Fitting a minibinder to the ATP synthase epsilon chain

The site on the ATP synthase epsilon chain of Aquifex aeolicus poses a mixed chemical problem. Its strands and loops expose hydrophobic side chains beside charged ones, so a binder has to cover the greasy patches without stranding polar groups away from water. The candidate here is a helical minibinder of 94 residues. The structures and binding effects below, however plausible, are computed and not measured.

Target sequence: MIQVEIVSPQGMVYSGEVESVNVPTVEGEVGILENHMYLMTLLKPGLVYFNGDDKNGIAVTYGVLDVTPQKVLILAEEAYEVGKLPPASKLKEEFEEAVKKMATAQTMEELKEWEKEAEKARTLLELVEKYR

Starting binder: SNETPDERRERLLAELKILLGVVQTKIAFLATAVPPPLPVFRELFVRAKEVKASIRARIAEVGETPEHKTTIEAIRANLKILERNLAEAERAAQ

Predicted complex (target, then binder):
């Protein structure tokens, strides 16, 4: 068993012991079990799921994955139980706004910021629609 | 593998930029969390040695280009900031 903690700026979102956890990262989806080597990387939006159950879990946005042999820490800017995701209409609006802002971005930094917002909204929308 | 020396240098630079992003994101999270998750940060901040070891391994593998050196300096500078901010947050909580 490995201890998993998912924390947002508002507090602890998940704390439990599991046999495995799968985490969406910029380097791909990572499966983590007990005695995993040290790993530090960035989250991308997606589903954190446990024990191979990819029908349930915690939706996360951007953040950090930090792994030791006994503990997995996920620091997420936003985290939601799948049943508590924002409404599809709100996520669609956020996606469309981000795409509009990308089209008018004046710097590379601004463009990348809105690309991140678009990817976040798109991914959460896909999860809302998939797990209704 | 079929990776050219230039492709390897680009890959390792991308990995260093990910590590920089990790340290920067931890700094931002510590600044915005209410309350700050100090026990969690103390436990995982011990990994400063792993960050430094990862930097050394990447240097040994490809040597340093100006771009790699700039990224490494940024990681080290941000790690010092994270250490300082964590210490300040701990003092404020007492």
């Amino acid at each position: 068993m490995i201890q998993v903690e998912i924390v947002s700026p508002q507090g602890m979102v998940y704390s439990g012991e599991v046999e495995s956890v799968n985490v969406p990262t910029v380097e791909g989806e990572v499966g983590i079990l007990e005695n995993h080597m040290y790993l530090m990387t960035l989250l991308k939006p997606g589903l954190v799921y446990f024990n191979g159950d990819d029908k349930n879990g915690i939706a996360v946005t951007y953040g950090v994955l930090d792994v030791t042999p006994q503990k997995v820490l996920i620091l997420a800017e936003e985290a939601y139980e799948v049943g508590k995701l924002p409404p599809a209409s709100k996520l669609k609006e956020e996606f469309e706004e981000a795409v509009k802002k990308m089209a008018t971005a004046q710097t590379m930094e601004e463009l990348k910021e809105w690309e991140k917002e678009a990817e976040k909204a798109r991914t959460l929308l896909e999860l809302v629609e998939k797990y209704r | 593998s079929n990776e050219t020396p230039d492709e390897r240098r680009e890959r390792l630079l991308a990995e260093l930029k990910i590590l920089l992003g990790v340290v920067q994101t931890k700094i931002a999270f510590l600044a915005t969390a209410v309350p700050p998750p100090l026990p969690v940060f103390r436990e995982l901040f011990v990994r400063a040695k792993e960050v430094k070891a990862s930097i050394r391994a990447r240097i040994a593998e490809v040597g340093e280009t100006p771009e790699h050196k700039t990224t490494i300096e940024a990681i080290r500078a941000n790690l010092k900031i994270l250490e300082r901010n964590l210490a300040e947050a701990e003092r404020a909580a007492q």

At the start, the binder's first helix lays Ile18, Val22, Thr25 and Phe29 across the target, and the backbone of Val34 in the following loop hydrogen bonds to that of target Pro9. Binder Lys26 and, from the second helix, Arg47 form salt bridges with target Asp66. Every mutation is made in the reference, meaning the best binder so far, initially this one.

With aspartate in place of Val34 and glutamine in place of Arg76, predicted affinity seems about the same as the reference's. The bond to target Pro9 survives, plausibly because it uses only backbone atoms, and position 76 in the third helix has no lasting contact either way. Binder Lys26 loses its salt bridge at no evident net cost. Neither mutation is kept.

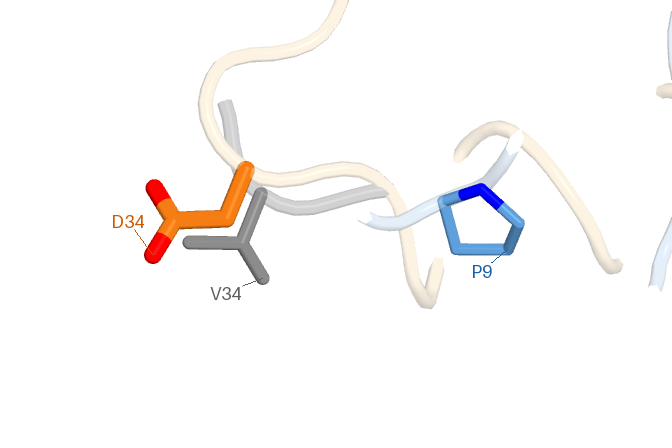
Aspartate in place of Val34 near target Pro9, with the old side chain gray, the new one orange and the target blue. In every panel, a dashed line is a polar contact in that particular model; the text goes by what most predictions agree on, which may be fewer bonds.

Putting tyrosine in place of both Val22 and Lys26 is predicted to hurt binding badly. Val22 nestles among target Met40, Thr41, Leu42 and Val64; its replacement loses Leu42 and hydrogen bonds to target Asp66. Tyr26 reaches target Leu75 but cannot form the salt bridge. The rings may be too bulky here, though neither is tested alone. The reference stands.

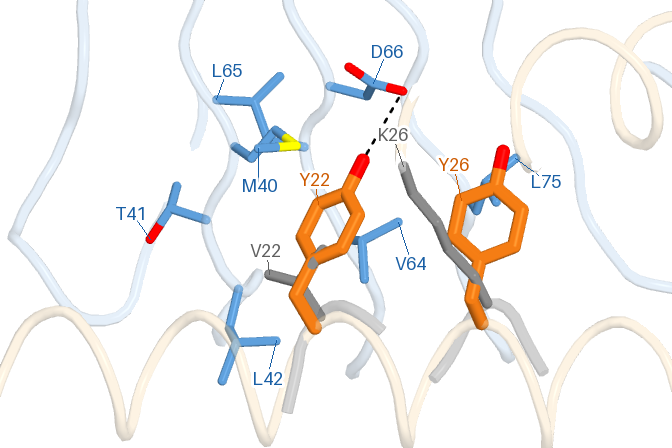
Tyrosine in place of Val22 and Lys26, with target Met40, Leu42, Val64, Asp66 and Leu75.

For isoleucine in place of both Val22 and Thr25, the affinity forecast is a steep decline. Thr25 ordinarily lies against target Gly63 and Val64, where room for a larger hydrophobic group may be scarce. The variant cannot be placed reliably on the target, so that remains a guess, and it is dropped.

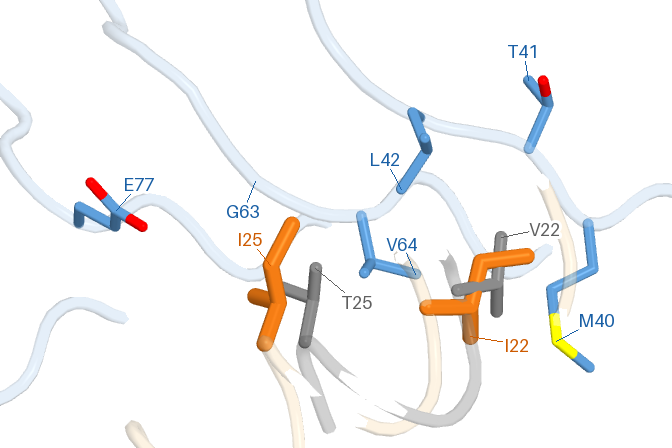
Isoleucine in place of Val22 and Thr25, with target Met40, Leu42, Gly63 and Val64.

If glutamate goes in place of Phe29 and methionine in place of Arg47, the binder is expected to bind far worse. No dependable bound structure emerges. The pair puts a charge where a ring covered target Val7, Pro9 and Leu75, and removes a salt bridge to target Asp66. Either could be costly, and both are discarded.

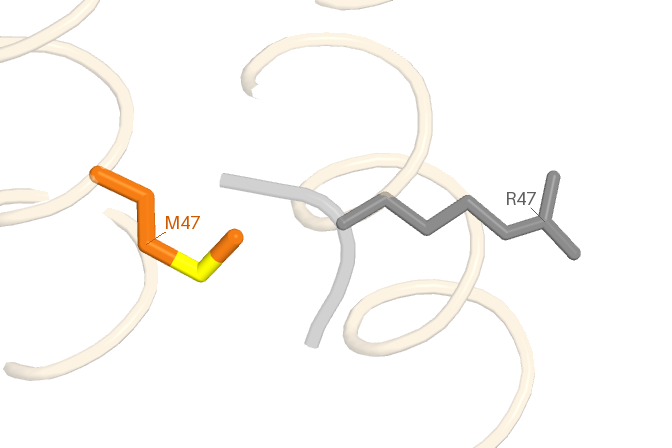
Methionine in place of Arg47, with the old binder superimposed on the new pose.

Tyrosine in place of Glu43 with asparagine in place of Leu44 sharply reduces modelled engagement. In the reference, Glu43 pairs with target Lys71 while Leu44 rests on target Asp66 and Leu73. Losing both charge pairing and hydrophobic cover could explain the result, but the variant's binding geometry is uncertain. The reference holds.

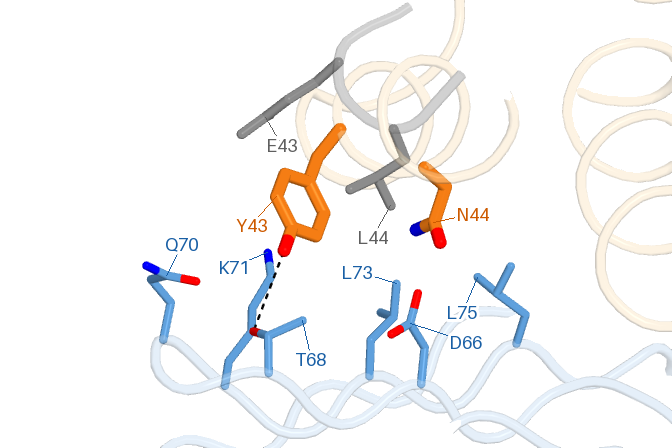
Tyrosine in place of Glu43 and asparagine in place of Leu44, with the old binder overlaid on the new pose near target Asp66, Lys71 and Leu73.

Carrying methionine in place of Lys26 and valine in place of Ala33, the computed complex appears about as stable as the reference. Met26 trades the salt bridge for contact with target Leu75, and Val33 settles on target Pro9. The binder shifts, however, and its Phe29 leaves that proline, so gains and losses may cancel. Nothing is carried forward.

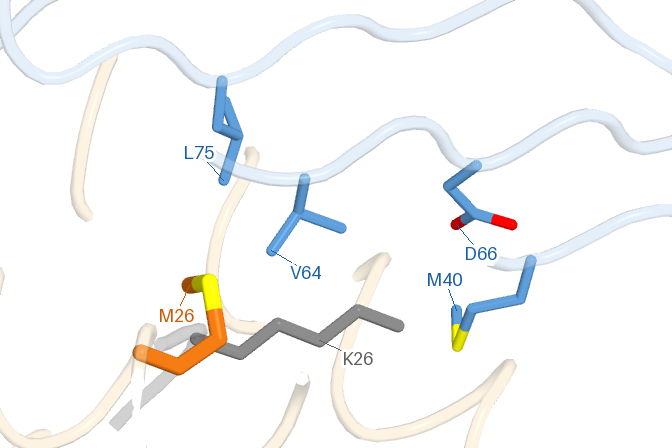
Methionine in place of Lys26, with target Met40, Val64, Asp66 and Leu75.

Alanine in place of Phe29 with tryptophan in place of Ala33 seemingly leaves predicted affinity unchanged. Ala29 loses hold of the target, but Trp33 covers the same target Val7, Ser8, Pro9 and Leu75, plus Ala76. This suggests that the patch can take its hydrophobic cover from either position. The reference stays.

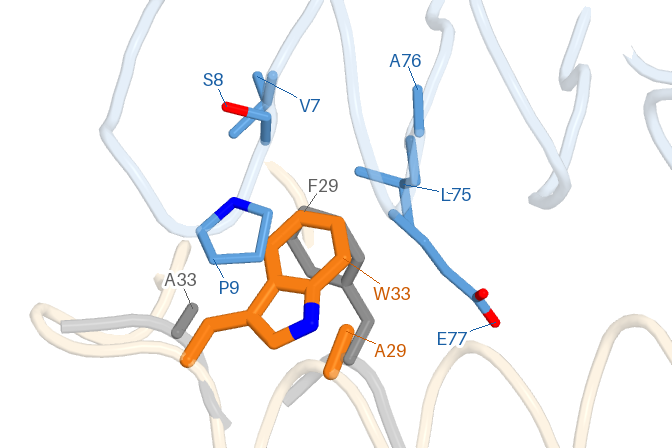
Alanine in place of Phe29 and tryptophan in place of Ala33, with target Val7, Ser8, Pro9 and Leu75.

Introducing valine in place of Thr32 and arginine in place of Val34 is predicted to help binding. Thr32 only grazes target Pro9, whereas Val32 sits against it, and Arg34 preserves the backbone bond. Swapping a hydroxyl for a methyl should suit proline's nonpolar ring, although the mutations' effects cannot be separated. This variant becomes the reference.

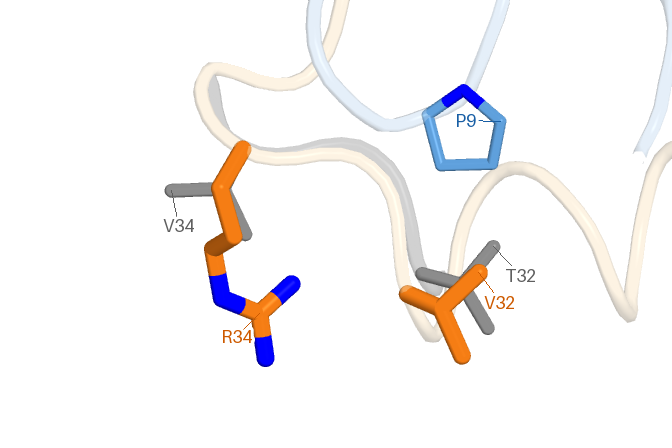
Valine in place of Thr32 and arginine in place of Val34, beside target Pro9.

For leucine in place of Thr25 and isoleucine in place of Phe29, computed affinity falls far below the reference's, with no trustworthy placement of the binder. Leucine may crowd target Gly63 and Val64, and isoleucine may not reproduce the ring's broad cover of target Pro9 and Leu75. Both are dropped.

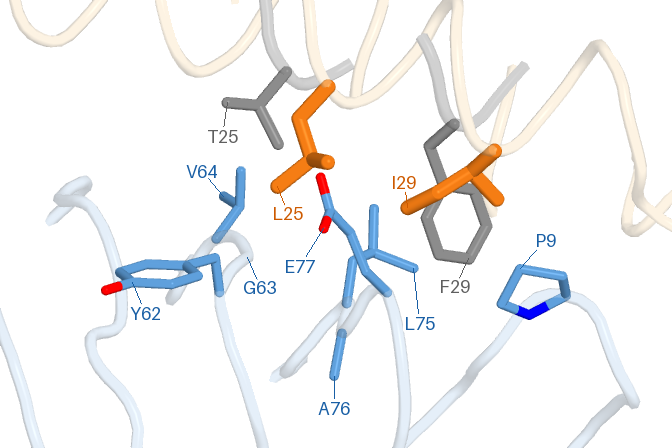
Leucine in place of Thr25 and isoleucine in place of Phe29, with target Pro9, Gly63, Val64 and Leu75.

With lysine in place of Pro36 and methionine in place of Pro37, the binder is expected to bind better. Neither proline, at the start of the second helix, engages the target consistently. Met37 now lies on target Val7, Gln10 and Gly11, while Lys36 brushes the latter two. Binder Phe29 moves from target Val7 and Ser8 toward Gly63, Ala76 and Glu77. Added coverage and a freer backbone may both contribute, and the pair joins the reference.

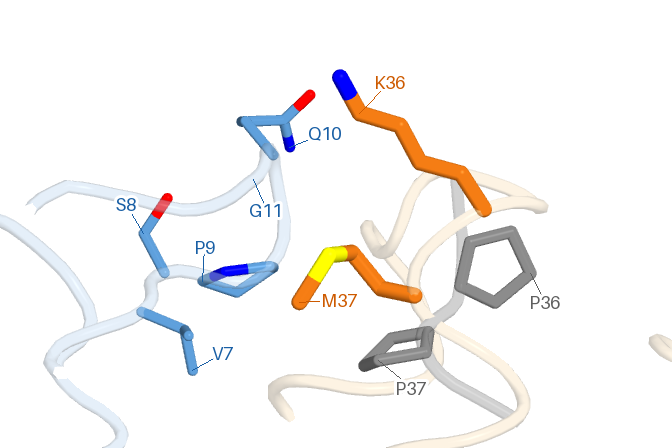
Lysine in place of Pro36 and methionine in place of Pro37, with target Val7 through Gly11.

The modelled effect of aspartate in place of Glu67 and glutamate in place of Ala87 is greatly reduced engagement. Both sit in the third helix, without sustained target contact before or after. Binder Val32 and Arg34 lose their backbone bonds to target Gln10 and Pro9, but the contacts do not explain how these mutations would cause that. Neither is kept.

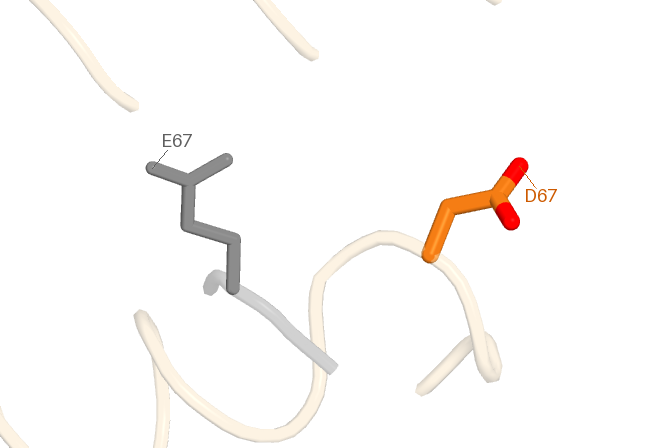
Aspartate in place of Glu67, with the old binder superimposed on the new pose.

Carrying valine in place of Lys26 and asparagine in place of Arg47, the predicted complex appears slightly more stable. Lys26 has no salt bridge in the current reference, and Val26 merely skims their shared neighbor, target Val64. Asn47 gives up arginine's contacts with target Tyr38 and Thr68 and replaces the salt bridge to Asp66 with a hydrogen bond. Binder Val40 and Leu44 gain contact with target Leu73 and Leu75 respectively, which perhaps compensates. Both mutations enter the reference.

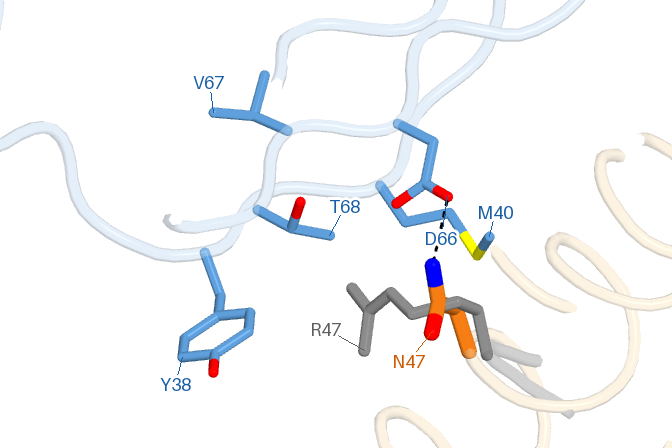
Asparagine in place of Arg47, with target Tyr38, Met40, Asp66 and Thr68.

With leucine in place of Phe29 and aspartate in place of Arg34, predicted affinity seems level with the reference's. Leu29 still covers target Pro9, Leu75 and Glu77, though not Gly63 or Ala76. Asp34 keeps the backbone bond and the contact with target Gln10, suggesting that charge matters little there. The reference is retained.

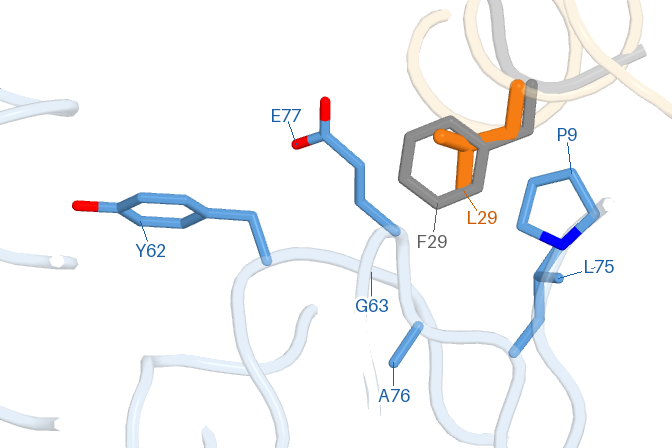
Leucine in place of Phe29, with target Pro9, Gly63, Leu75 and Glu77.

Putting asparagine in place of Phe29 and leucine in place of Met37 is predicted to hurt binding severely and leaves the bound arrangement unresolved. A small amide is probably poor cover for target Pro9 and Leu75, and branched leucine may fit target Val7, Gln10 and Gly11 less easily than methionine. The pair is set aside.

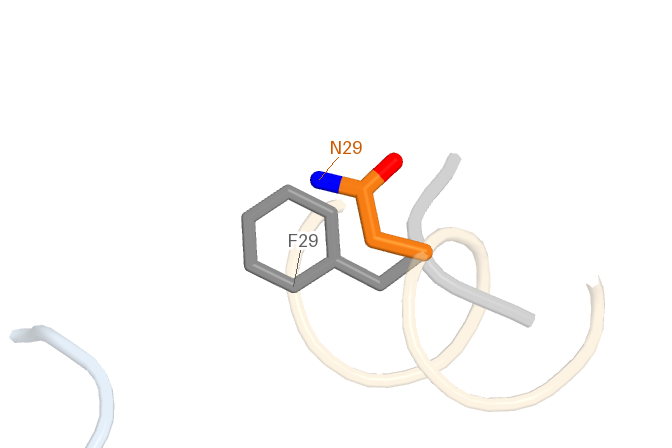
Asparagine in place of Phe29, with the old binder superimposed on the new pose.

For asparagine in place of Thr25 and isoleucine in place of Phe41, the affinity forecast shows no real departure from the reference. Position 25 exchanges target Gly63 and Val64 for Leu42, and position 41 lets go of target Leu75. A small polar residue thus seems acceptable at 25, and the ring at 41 looks dispensable. Neither mutation is adopted.

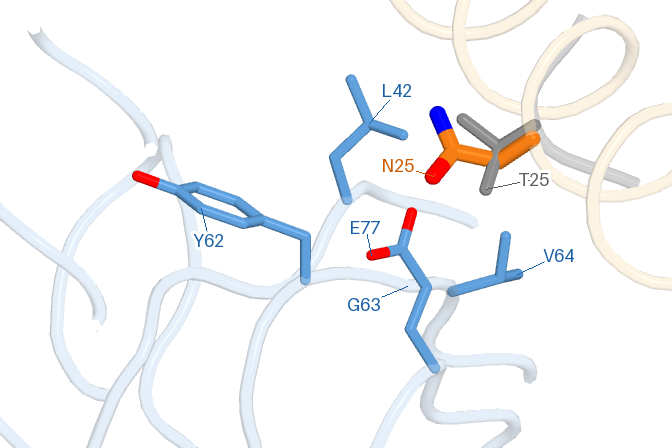
Asparagine in place of Thr25, with target Leu42, Gly63 and Val64.

If tyrosine goes in place of Ile18 and histidine in place of Asn47, binding is expected to be far worse. Tyr18 leaves target Glu27 and hydrogen bonds to target Thr41 and the Leu42 backbone, while His47 still bonds to target Asp66. Yet binder Val22 loses target Val64, and binder Thr25 loses target Gly63. The larger side chains may be unseating the first helix. The reference stands.

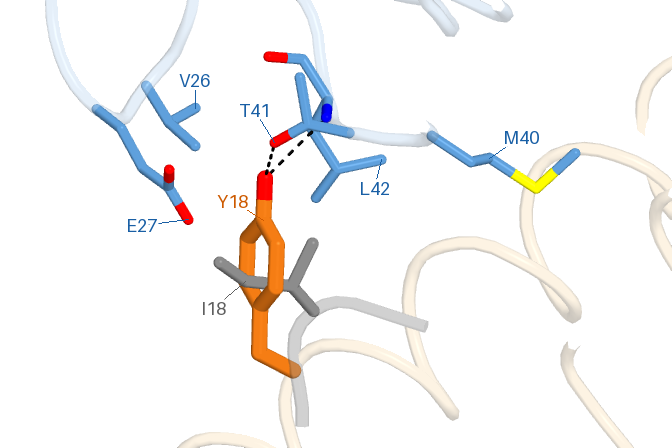
Tyrosine in place of Ile18, with target Val26, Glu27, Thr41 and Leu42.

Isoleucine in place of Val22 with asparagine in place of Met37 gives modelled engagement comparable to the reference's. Ile22 keeps all of valine's partners, hinting that position 25 was the trouble in the earlier double isoleucine variant. Asn37 exchanges methionine's packing for hydrogen bonds to the backbone of target Ser8 and Pro9, apparently a fair trade. The reference is unchanged.

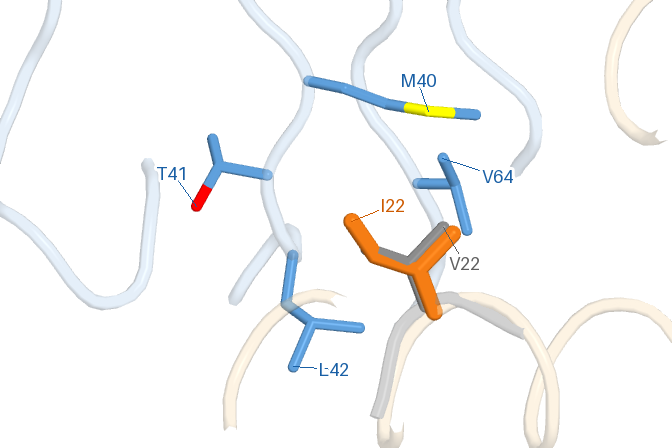
Isoleucine in place of Val22, with target Met40, Thr41, Leu42 and Val64.

Carrying leucine in place of Phe41 and histidine in place of Leu44, the computed complex appears less stable. Leu41 still touches target Leu75. His44 hydrogen bonds to target Asp66 and Lys71 and stays on Leu73, but loses Leu75. The new bonds probably do not repay the cost of putting a polar ring against this greasy patch. Neither mutation is kept.

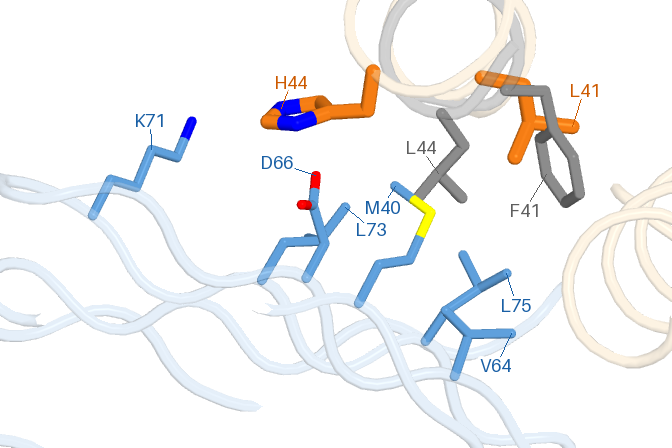
Leucine in place of Phe41 and histidine in place of Leu44, with target Asp66, Lys71, Leu73 and Leu75.

The best design overall therefore carries Val26, Val32, Arg34, Lys36, Met37 and Asn47. It is predicted to bind far better than the starting binder, and its interface is modelled with confidence.

Final binder: SNETPDERRERLLAELKILLGVVQTVIAFLAVARPKMLPVFRELFVNAKEVKASIRARIAEVGETPEHKTTIEAIRANLKILERNLAEAERAAQ

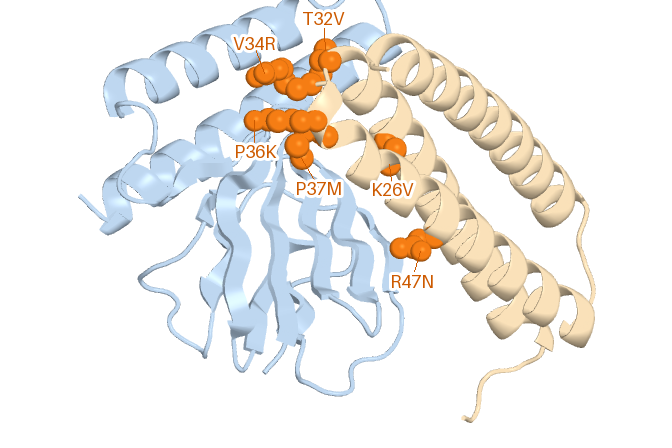
The whole final complex, with the target pale blue, the binder pale orange and side chains that differ from the start as orange spheres.

Since the mutations come in pairs, the lessons for single positions are inferences. Along the binder's first helix, the predictions favor aliphatic residues at 18 and 22, around target Thr41, and a small polar residue at 25. Target Pro9 and Leu75 want hydrophobic cover, from phenylalanine or leucine at binder position 29 or from tryptophan at 33. Around target Pro9 and Gln10, the favored binder has valine at 32, a backbone hydrogen bond from 34, whose side chain can vary, and lysine and methionine instead of prolines at 36 and 37, with asparagine also tolerated at 37. On the second helix, the predictions favor leucine at 44 over target Leu73 and Leu75, and a partner at 47 for target Asp66, for which neutral asparagine suffices. They argue against tyrosine at 18 or 22, larger hydrophobic residues at 25, and polar residues at 29 or 44, as well as against buying new hydrogen bonds at the price of existing packing.